Interviewer: How does a binder cover a patch of oily side chains while satisfying the charged and polar groups around it? That is the problem at this site on the lipocalin-like domain-containing protein from Riemerella anatipestifer.

The target is: MKKALLFFALSLATLGTFTSCSRDDDSTTVASNRYNVTGNWSFSEYKSDGVWKSMSILKYYINLNADGTYTTNYLGVKDSGTYTYDGKDLVVTKSNAYDPTHIRIISMEGNSAQVELFDPKNPSDKIEFKLVK

The starting minibinder, 81 residues long, is: DKKLKEIEKYLDKIEKEFEEPLPIFELIKRIFRLIFRGYDDDDDDYYDDDYYRKRKSKFIKEVEKGLKEIIKKIKKFLKNQ

Predicted complex (target, then binder):
């Protein structure tokens, strides 16, 4: 169970500032839409200091509809809008004037997913979550 | 961003009521920082009349209302332990 120490925490972050920030047309041939992202996702856990911790008391969720719309309750504030999915990242556009929210899907199996909410201008600034639908 | 700092100060104030720091408050602060990116262009400081101030105050009130509901749930959860 050795985390091979840190190999998944730091090395990826150092490259993000270099080139992958663009990932332009990275949706190239990655078998686009690798995951079925639609559903009523609840945020169950977040990662802090290398440890997964429960966040279910917040009742944070995001509902991704097949028609490209979404609804959410982010920390007690409900919102809606549209989203796109390029086979890797969700880009969620809110109904207000904020920048879009970026969510990278790391893995998905059954009704569970592991994702990252990140700042596209500084991808090392991210929060890792486990979602359950 | 002024609004983010107000929210963070409110969270810090509430956090003091729970005699020990709960990790969940740091999560809440980080989520707000990531979700509210791009909002700090400060269009809300145009100040020229009550119309603009009323609109910005409404946003802050909605955020505070949502946080109060979350805090209430956290307090209820801790009370029922």

Designer: Every structure and binding change here is a computational prediction, not a measurement. Initially, the binder's second helix lays Ile24, Leu27, Ile31 and Leu34 against the hydrophobic patch, while its Arg30 and Arg37 pair with target aspartates. The third helix adds contacts alongside.

Interviewer: How would you describe the impact of the binder substitutions Ile31 to Thr and Leu34 to Arg?

Designer: Negative, most likely, so the starting design remains the parent sequence. Ile31 touches the target's Tyr60, Leu75 and Phe129, and Leu34 its Leu117, Asp119 and Ile127. The variant cannot be placed reliably, perhaps because polar side chains suit this largely oily surface poorly.

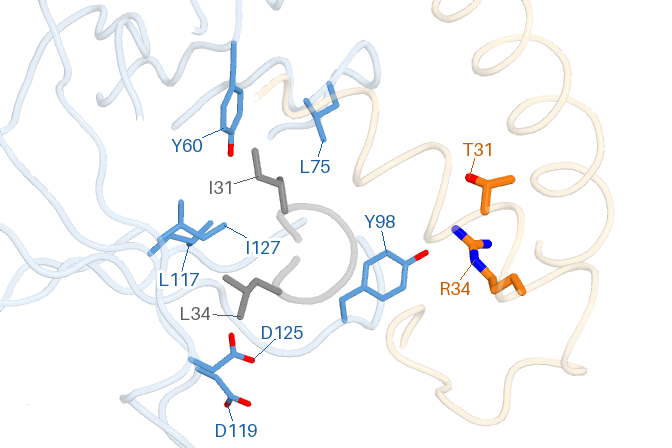
Binder Leu34 to Arg and Ile31 to Thr, overlaid on the parent's pose near target Leu75 and Leu117, with old side chains gray, new ones orange and target residues blue. Only one of the repeated predictions is pictured each time, with dashes for its possible hydrogen bonds; the description keeps to bonds found in a majority of the models.

Interviewer: Does the variant with Leu27 to Met, Ile35 to Glu and Leu67 to Val enhance binding?

Designer: Yes, predicted binding improves, and it becomes the parent sequence. Ile35 simply rests against the target's Tyr74 and Lys94, whereas Glu35 forms a salt bridge with that lysine and hydrogen bonds to target Tyr74 and Thr101. Met27 loses target Ile127, and position 67 still grazes target Leu75. The glutamate is a plausible contributor, though it is not tested alone.

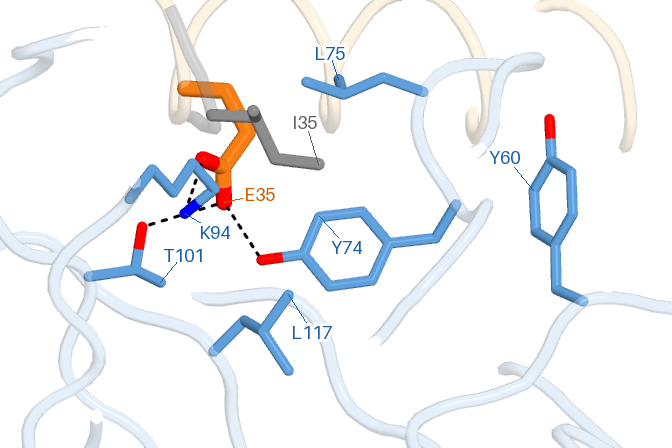
Binder Ile35 to Glu beside target Tyr74, Lys94 and Thr101.

Interviewer: If we swap in Met27 to Leu, Ile31 to Ala, Glu62 to Gln and Ile70 to Thr, does the binder hold on differently?

Designer: Yes, it is predicted to hold on better, and all four carry forward. Thr70 hydrogen bonds to target Tyr60, where isoleucine could only pack. Ala31 touches target Leu75 in place of Tyr74, Ile127 and Phe129, so bulk there seems dispensable. Leu27 keeps methionine's partners, and Gln62 stays at the margin.

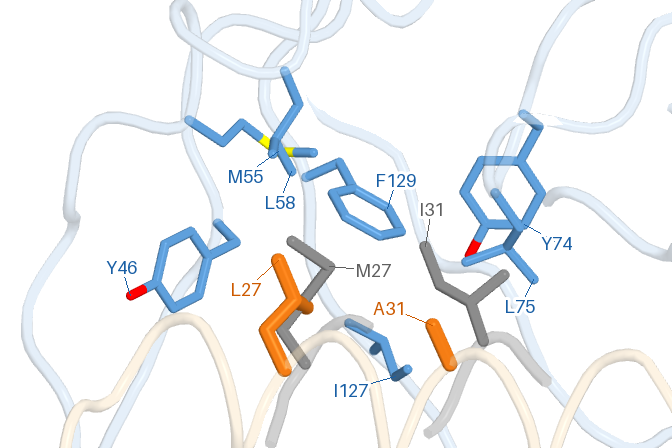
Binder Met27 to Leu and Ile31 to Ala among target Tyr46, Met55, Leu75 and Phe129.

Interviewer: Pick the word for binding with Ile24 to Asp, Leu27 to Gly, Leu34 to Met and Gly66 to Asn: stronger or weaker?

Designer: Much weaker in the model, with no dependable pose. Binder Ile24 and Leu27 cover the target's Met55, Leu58 and Phe129. Adding a charge and deleting a side chain probably spoil that packing, although the other substitutions may contribute.

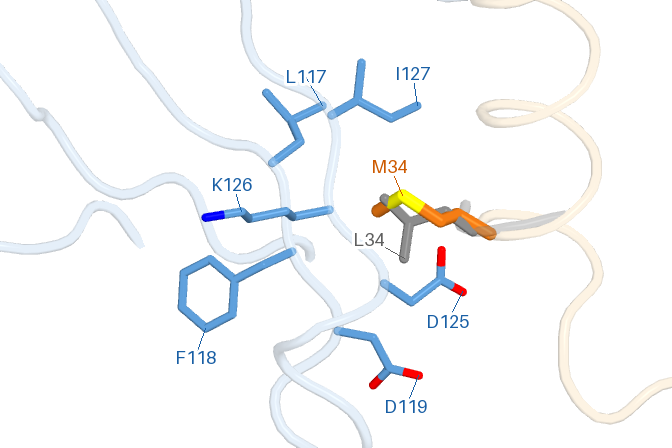
Binder Leu34 to Met near target Leu117, Phe118 and Ile127.

Interviewer: Which direction does affinity move with Ile28 to Glu, Tyr52 to Leu, Arg55 to Lys and Glu69 to Ala?

Designer: Downward, by prediction. From marginal positions, Glu28 gains a hydrogen bond to target Tyr60, Leu52 reaches target Tyr98, and Lys55 bonds to the backbone of target Ser95. But binder Thr70 loses its own bond to that same Tyr60, so the glutamate may merely displace an existing partner.

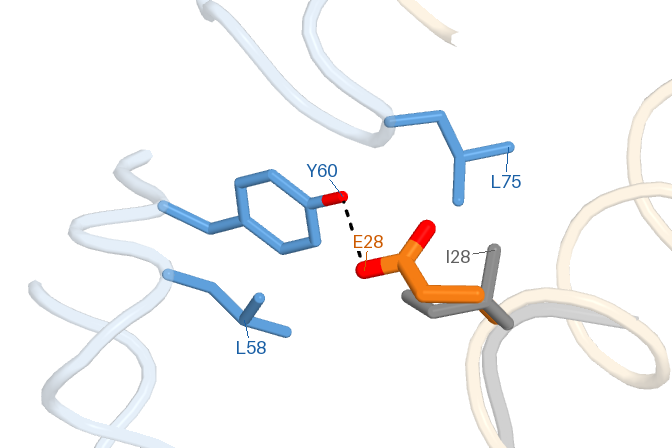
Binder Ile28 to Glu beside target Leu58, Tyr60 and Leu75.

Interviewer: What impact do Pro23 to Phe and Glu35 to Tyr have on binding?

Designer: Strongly negative, most likely, and no convincing complex emerges. Tyrosine cannot reproduce the salt bridge from Glu35 to target Lys94, and phenylalanine may be too bulky where Pro23 meets target Lys53.

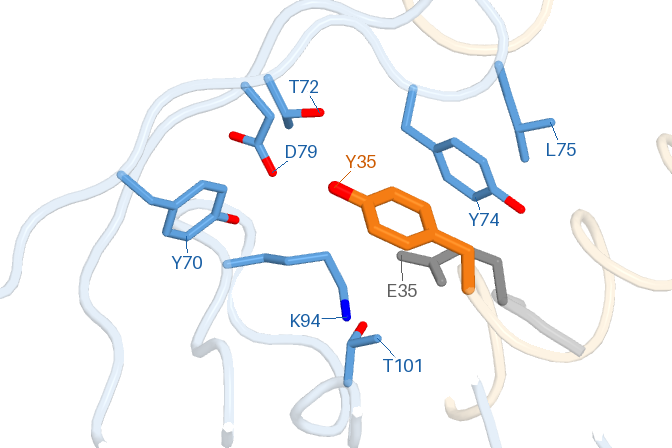
Binder Glu35 to Tyr near target Tyr74, Lys94 and Thr101.

Interviewer: Do Phe59 to Tyr and Gln62 to Lys enhance binding?

Designer: Yes, computed binding improves, giving a new parent sequence. Phe59 has no lasting contact in the preceding design, but Tyr59, with its added hydroxyl, hydrogen bonds to the target's Lys94 and lies against its Asn96 and Ala97. Lys62 packs against target Val77, which glutamine only brushes, and bonds to target Asn96. Both offer a nonpolar body with a polar tip, which seems to suit these mixed loops.

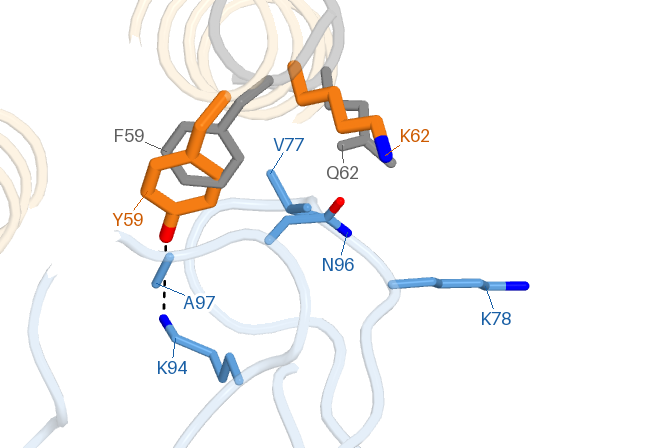
Binder Phe59 to Tyr and Gln62 to Lys with target Val77, Lys94 and Asn96.

Interviewer: With Leu22 to Lys, Glu26 to Arg, Gly38 to Pro and Glu69 to Lys, does the binder hold on differently?

Designer: Yes, its modelled hold is better, and this becomes the parent sequence. Glu26 has no steady partner, whereas Arg26 makes a salt bridge with target Asp49. That is the most visible explanation. The other three new residues make no persistent target contact, but could act through overall charge or loop stiffness.

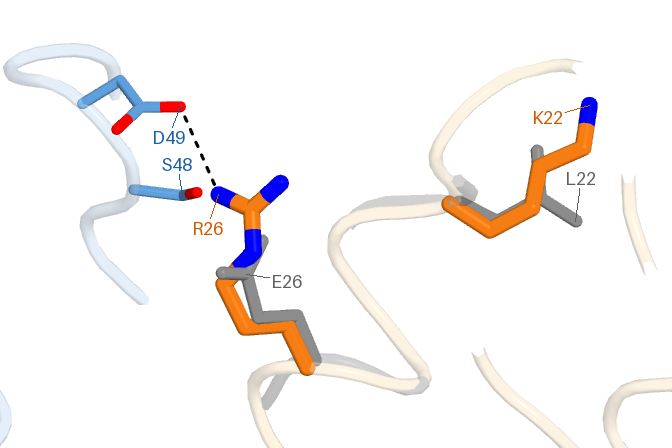
Binder Glu26 to Arg and Leu22 to Lys with target Ser48 and Asp49.

Interviewer: Stronger or weaker with Phe32 to Gln, Arg37 to Gln, Tyr52 to Phe and Ile60 to Thr?

Designer: Far weaker, as predicted. Gln37 trades arginine's salt bridges to target Asp119 and Asp125 for contacts with target Ala97 and Asp99, and Thr60 loses isoleucine's packing against target Tyr98. Binder Arg30 and Arg33 pick up Asp125, apparently without making up the loss.

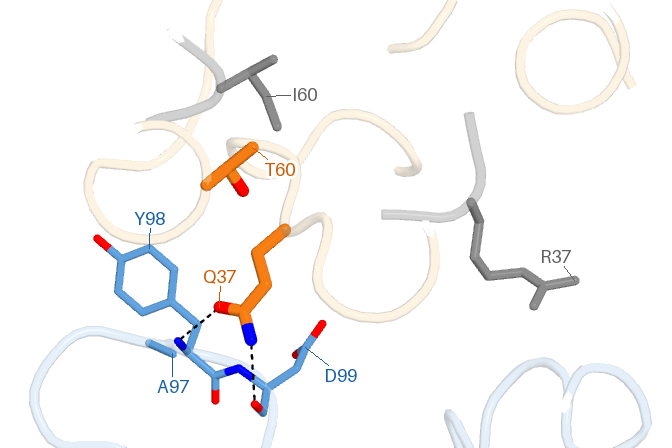
Binder Arg37 to Gln and Ile60 to Thr near target Ala97, Tyr98 and Asp99, with the parent overlaid on the new pose.

Interviewer: Where does affinity go with Pro23 to Val, Leu27 to Trp, Lys62 to Gln and Gly66 to Glu?

Designer: Sharply downward in the prediction, with no trustworthy placement. Leu27 fits against target Tyr46, Met55 and Phe129, and Gly66 lies close to target Leu75 and Gly76. Larger side chains could crowd either spot.

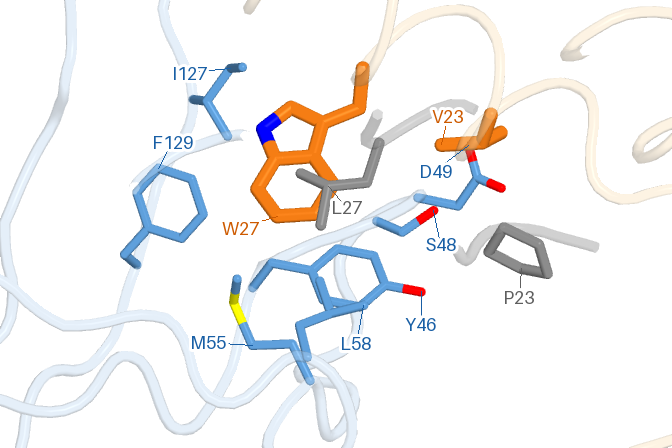
Binder Leu27 to Trp and Pro23 to Val, overlaid on the parent's pose near target Tyr46, Met55 and Phe129.

Interviewer: How would you describe the impact of Leu34 to Lys, Glu35 to Lys, Ile60 to Val and Lys62 to Arg?

Designer: Very negative, most likely, and the binder sits differently. Positions 34 and 35 lose their contacts, Val60 moves from target Tyr98 to the region of target Tyr46, and Arg62 pairs with target Asp99. The original pose would put one lysine on hydrophobic surface and another near target Lys94, which may explain the shift.

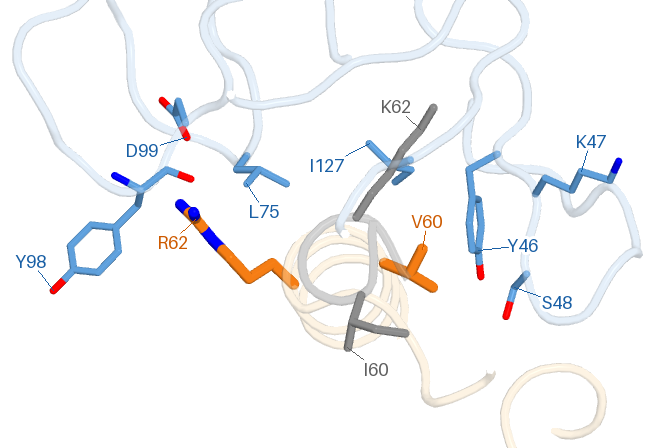
Binder Lys62 to Arg and Ile60 to Val near target Tyr46, Leu75 and Asp99, with the parent overlaid on the new pose.

Interviewer: Does combining Leu27 to Tyr, Arg30 to Asn, Val63 to Asn and Ile74 to Leu enhance binding?

Designer: No, expected binding falls greatly, and the pose is unresolved. Tyrosine may overfill leucine's space. Asparagine may be too short to copy the bond from Arg30 to the backbone of target Lys126, and too polar to replace Val63 against target Val77.

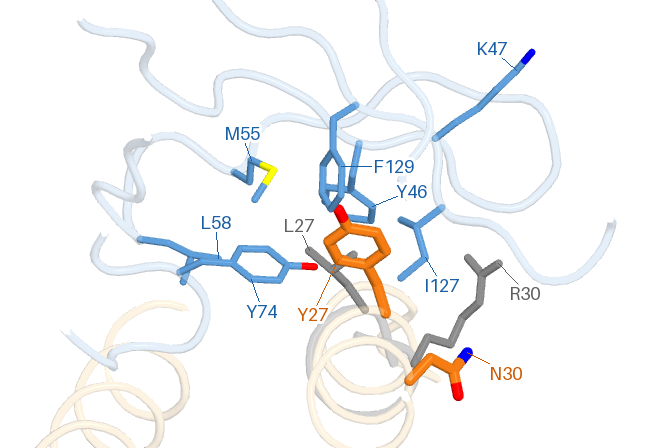
Binder Leu27 to Tyr and Arg30 to Asn, overlaid on the parent's pose near target Tyr46, Ile127 and Phe129.

Interviewer: If we swap in Ile14 to Met, Pro23 to Asp and Lys58 to Arg, does the hold change?

Designer: Yes, the binder is predicted to lose much of it. Pro23 rests on target Tyr46 and Lys53, while Asp23 makes a backbone hydrogen bond to the first and a salt bridge to the second. Binder Ala31 and Lys73 lose contacts, and positions 14 and 58 stay off the interface. These changes hardly explain so large a drop.

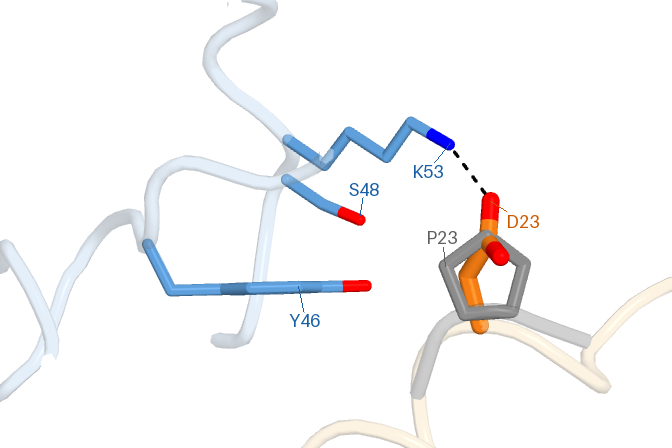
Binder Pro23 to Asp beside target Tyr46, Ser48 and Lys53.

Interviewer: Pick the word for Pro23 to Asp with Leu27 to Met: stronger or weaker?

Designer: Weaker, the model says. Met27 keeps leucine's partners. Asp23 bonds to target Ser48 and Lys53 but also approaches the target's negative Asp49, so repulsion or the loss of proline's rigidity may outweigh those bonds.

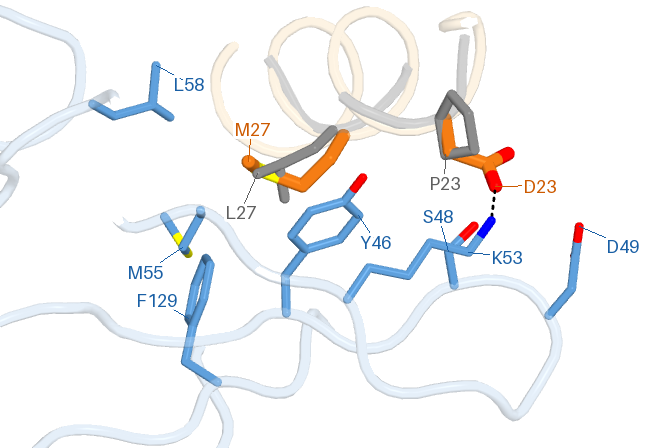
Binder Leu27 to Met and Pro23 to Asp among target Tyr46, Asp49, Lys53 and Met55.

Interviewer: Which way does affinity move with just Ile14 to Met and Pro23 to Asp?

Designer: Steeply downward, as computed. Asp23 again pairs with target Lys53 near target Asp49. All three aspartate variants fare worse, which casts suspicion on it. The two with Met14 fall further, hinting at an effect on the binder's own fold that target contacts cannot show.

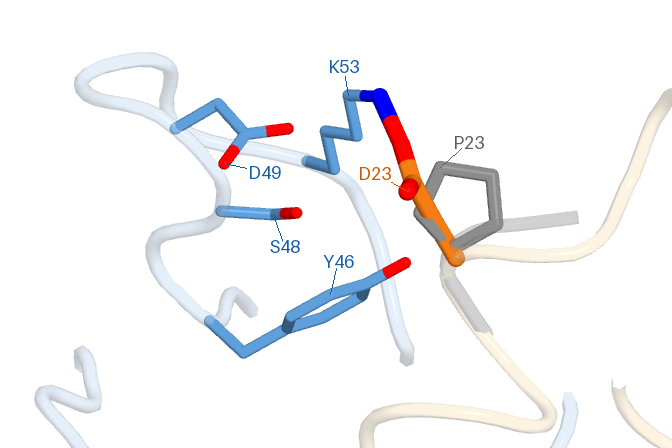
Binder Pro23 to Asp with target Ser48, Asp49 and Lys53.

Interviewer: What is the impact of Pro23 to Phe, Leu34 to Thr, Arg37 to Glu and Arg55 to Lys?

Designer: Heavily negative, most likely, with no reliable bound arrangement. Glu37 would put a negative charge where arginine pairs with target Asp119 and Asp125, and Thr34 would offer less hydrophobic surface to target Leu117 and Ile127. Losing Pro23 may add to the cost.

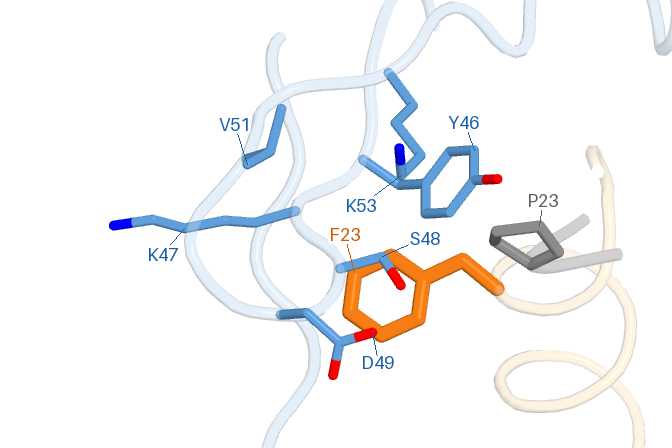
Binder Pro23 to Phe, overlaid on the parent's pose near target Tyr46 and Lys53.

Interviewer: Do Tyr59 to Asp, Thr70 to Tyr, Lys73 to Gln and Phe77 to Tyr enhance binding?

Designer: No, predicted binding is greatly reduced, and the placement is uncertain. In the parent, Tyr59 spreads across target Val77, Lys94, Asn96 and Tyr98 and hydrogen bonds to target Asp79. Aspartate would remove the ring and face a like charge. Tyr70 may also be too large beside target Tyr60.

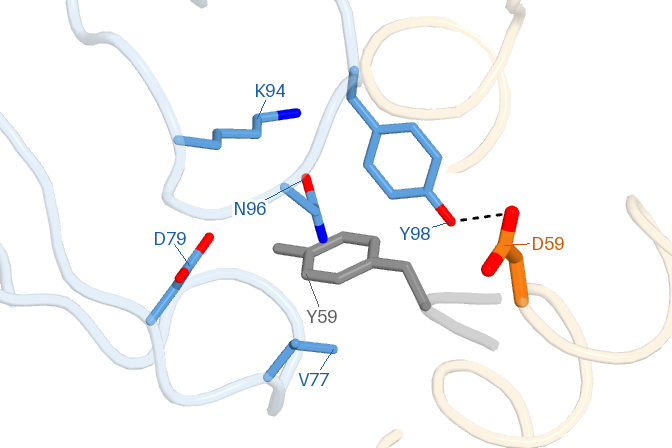
Binder Tyr59 to Asp near target Val77, Asp79, Lys94 and Tyr98.

Interviewer: With Pro23 to Ile, Ile28 to Leu, Arg30 to Lys and Phe77 to Val, does the binder hold on differently?

Designer: Yes, its modelled hold is far poorer. The replacements largely keep their partners, and Leu28 even packs more fully against target Leu58 and Tyr60. Binder Ala31, Glu35 and Tyr59 lose contacts while others appear, leaving the size of the decline unexplained.

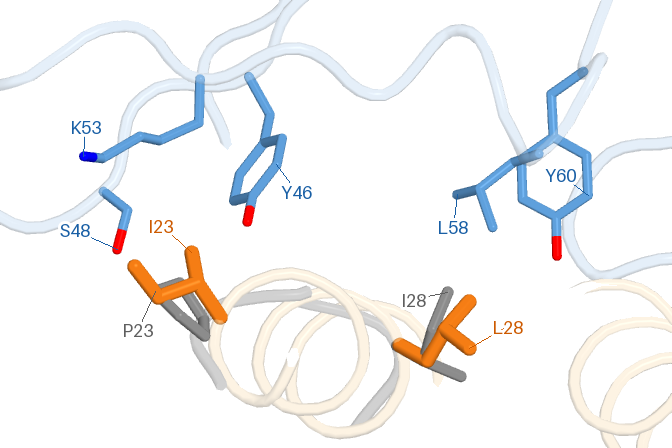
Binder Pro23 to Ile and Ile28 to Leu with target Tyr46, Lys53, Leu58 and Tyr60.

Interviewer: Which design comes out best overall?

Designer: The parent sequence carrying Lys22, Arg26, Ala31, Glu35, Pro38, Tyr59, Lys62, Val67, Lys69 and Thr70. It is predicted to bind far better than the start, with a confidently modelled interface.

Its sequence is: DKKLKEIEKYLDKIEKEFEEPKPIFRLIKRAFRLEFRPYDDDDDDYYDDDYYRKRKSKYIKKVEKGVKKTIKKIKKFLKNQ

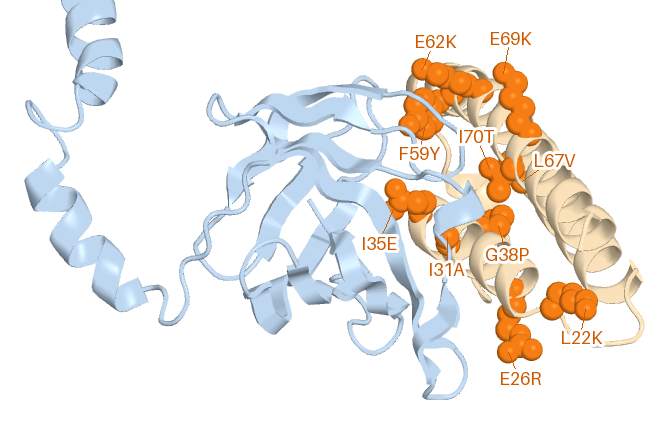
The whole final complex, with the target pale blue, the binder pale orange and side chains that differ from the start as orange spheres.

Interviewer: What does this target want from a binder?

Designer: The predictions favor moderately sized hydrophobic residues along the second helix. Pro23, Ile24 and Leu27 gather around target Tyr46, Leu34 covers target Leu117 and Ile127, and alanine suffices at 31. Around them they favor matched charges: Arg26 for target Asp49, Glu35 for target Lys94, and Arg37 for target Asp119 and Asp125. On the third helix, they favor hydrogen bonding from Tyr59, Lys62 and Thr70, with nonpolar Ile60 and Val63 against target Tyr98 and Val77.

Because the substitutions come in groups, each preference is an inference. With that caution, the predictions argue against replacing binder Pro23, putting glycine or an aromatic ring at 27, making 34 polar, reversing the charge at 35 or 37, or placing an acid at 59.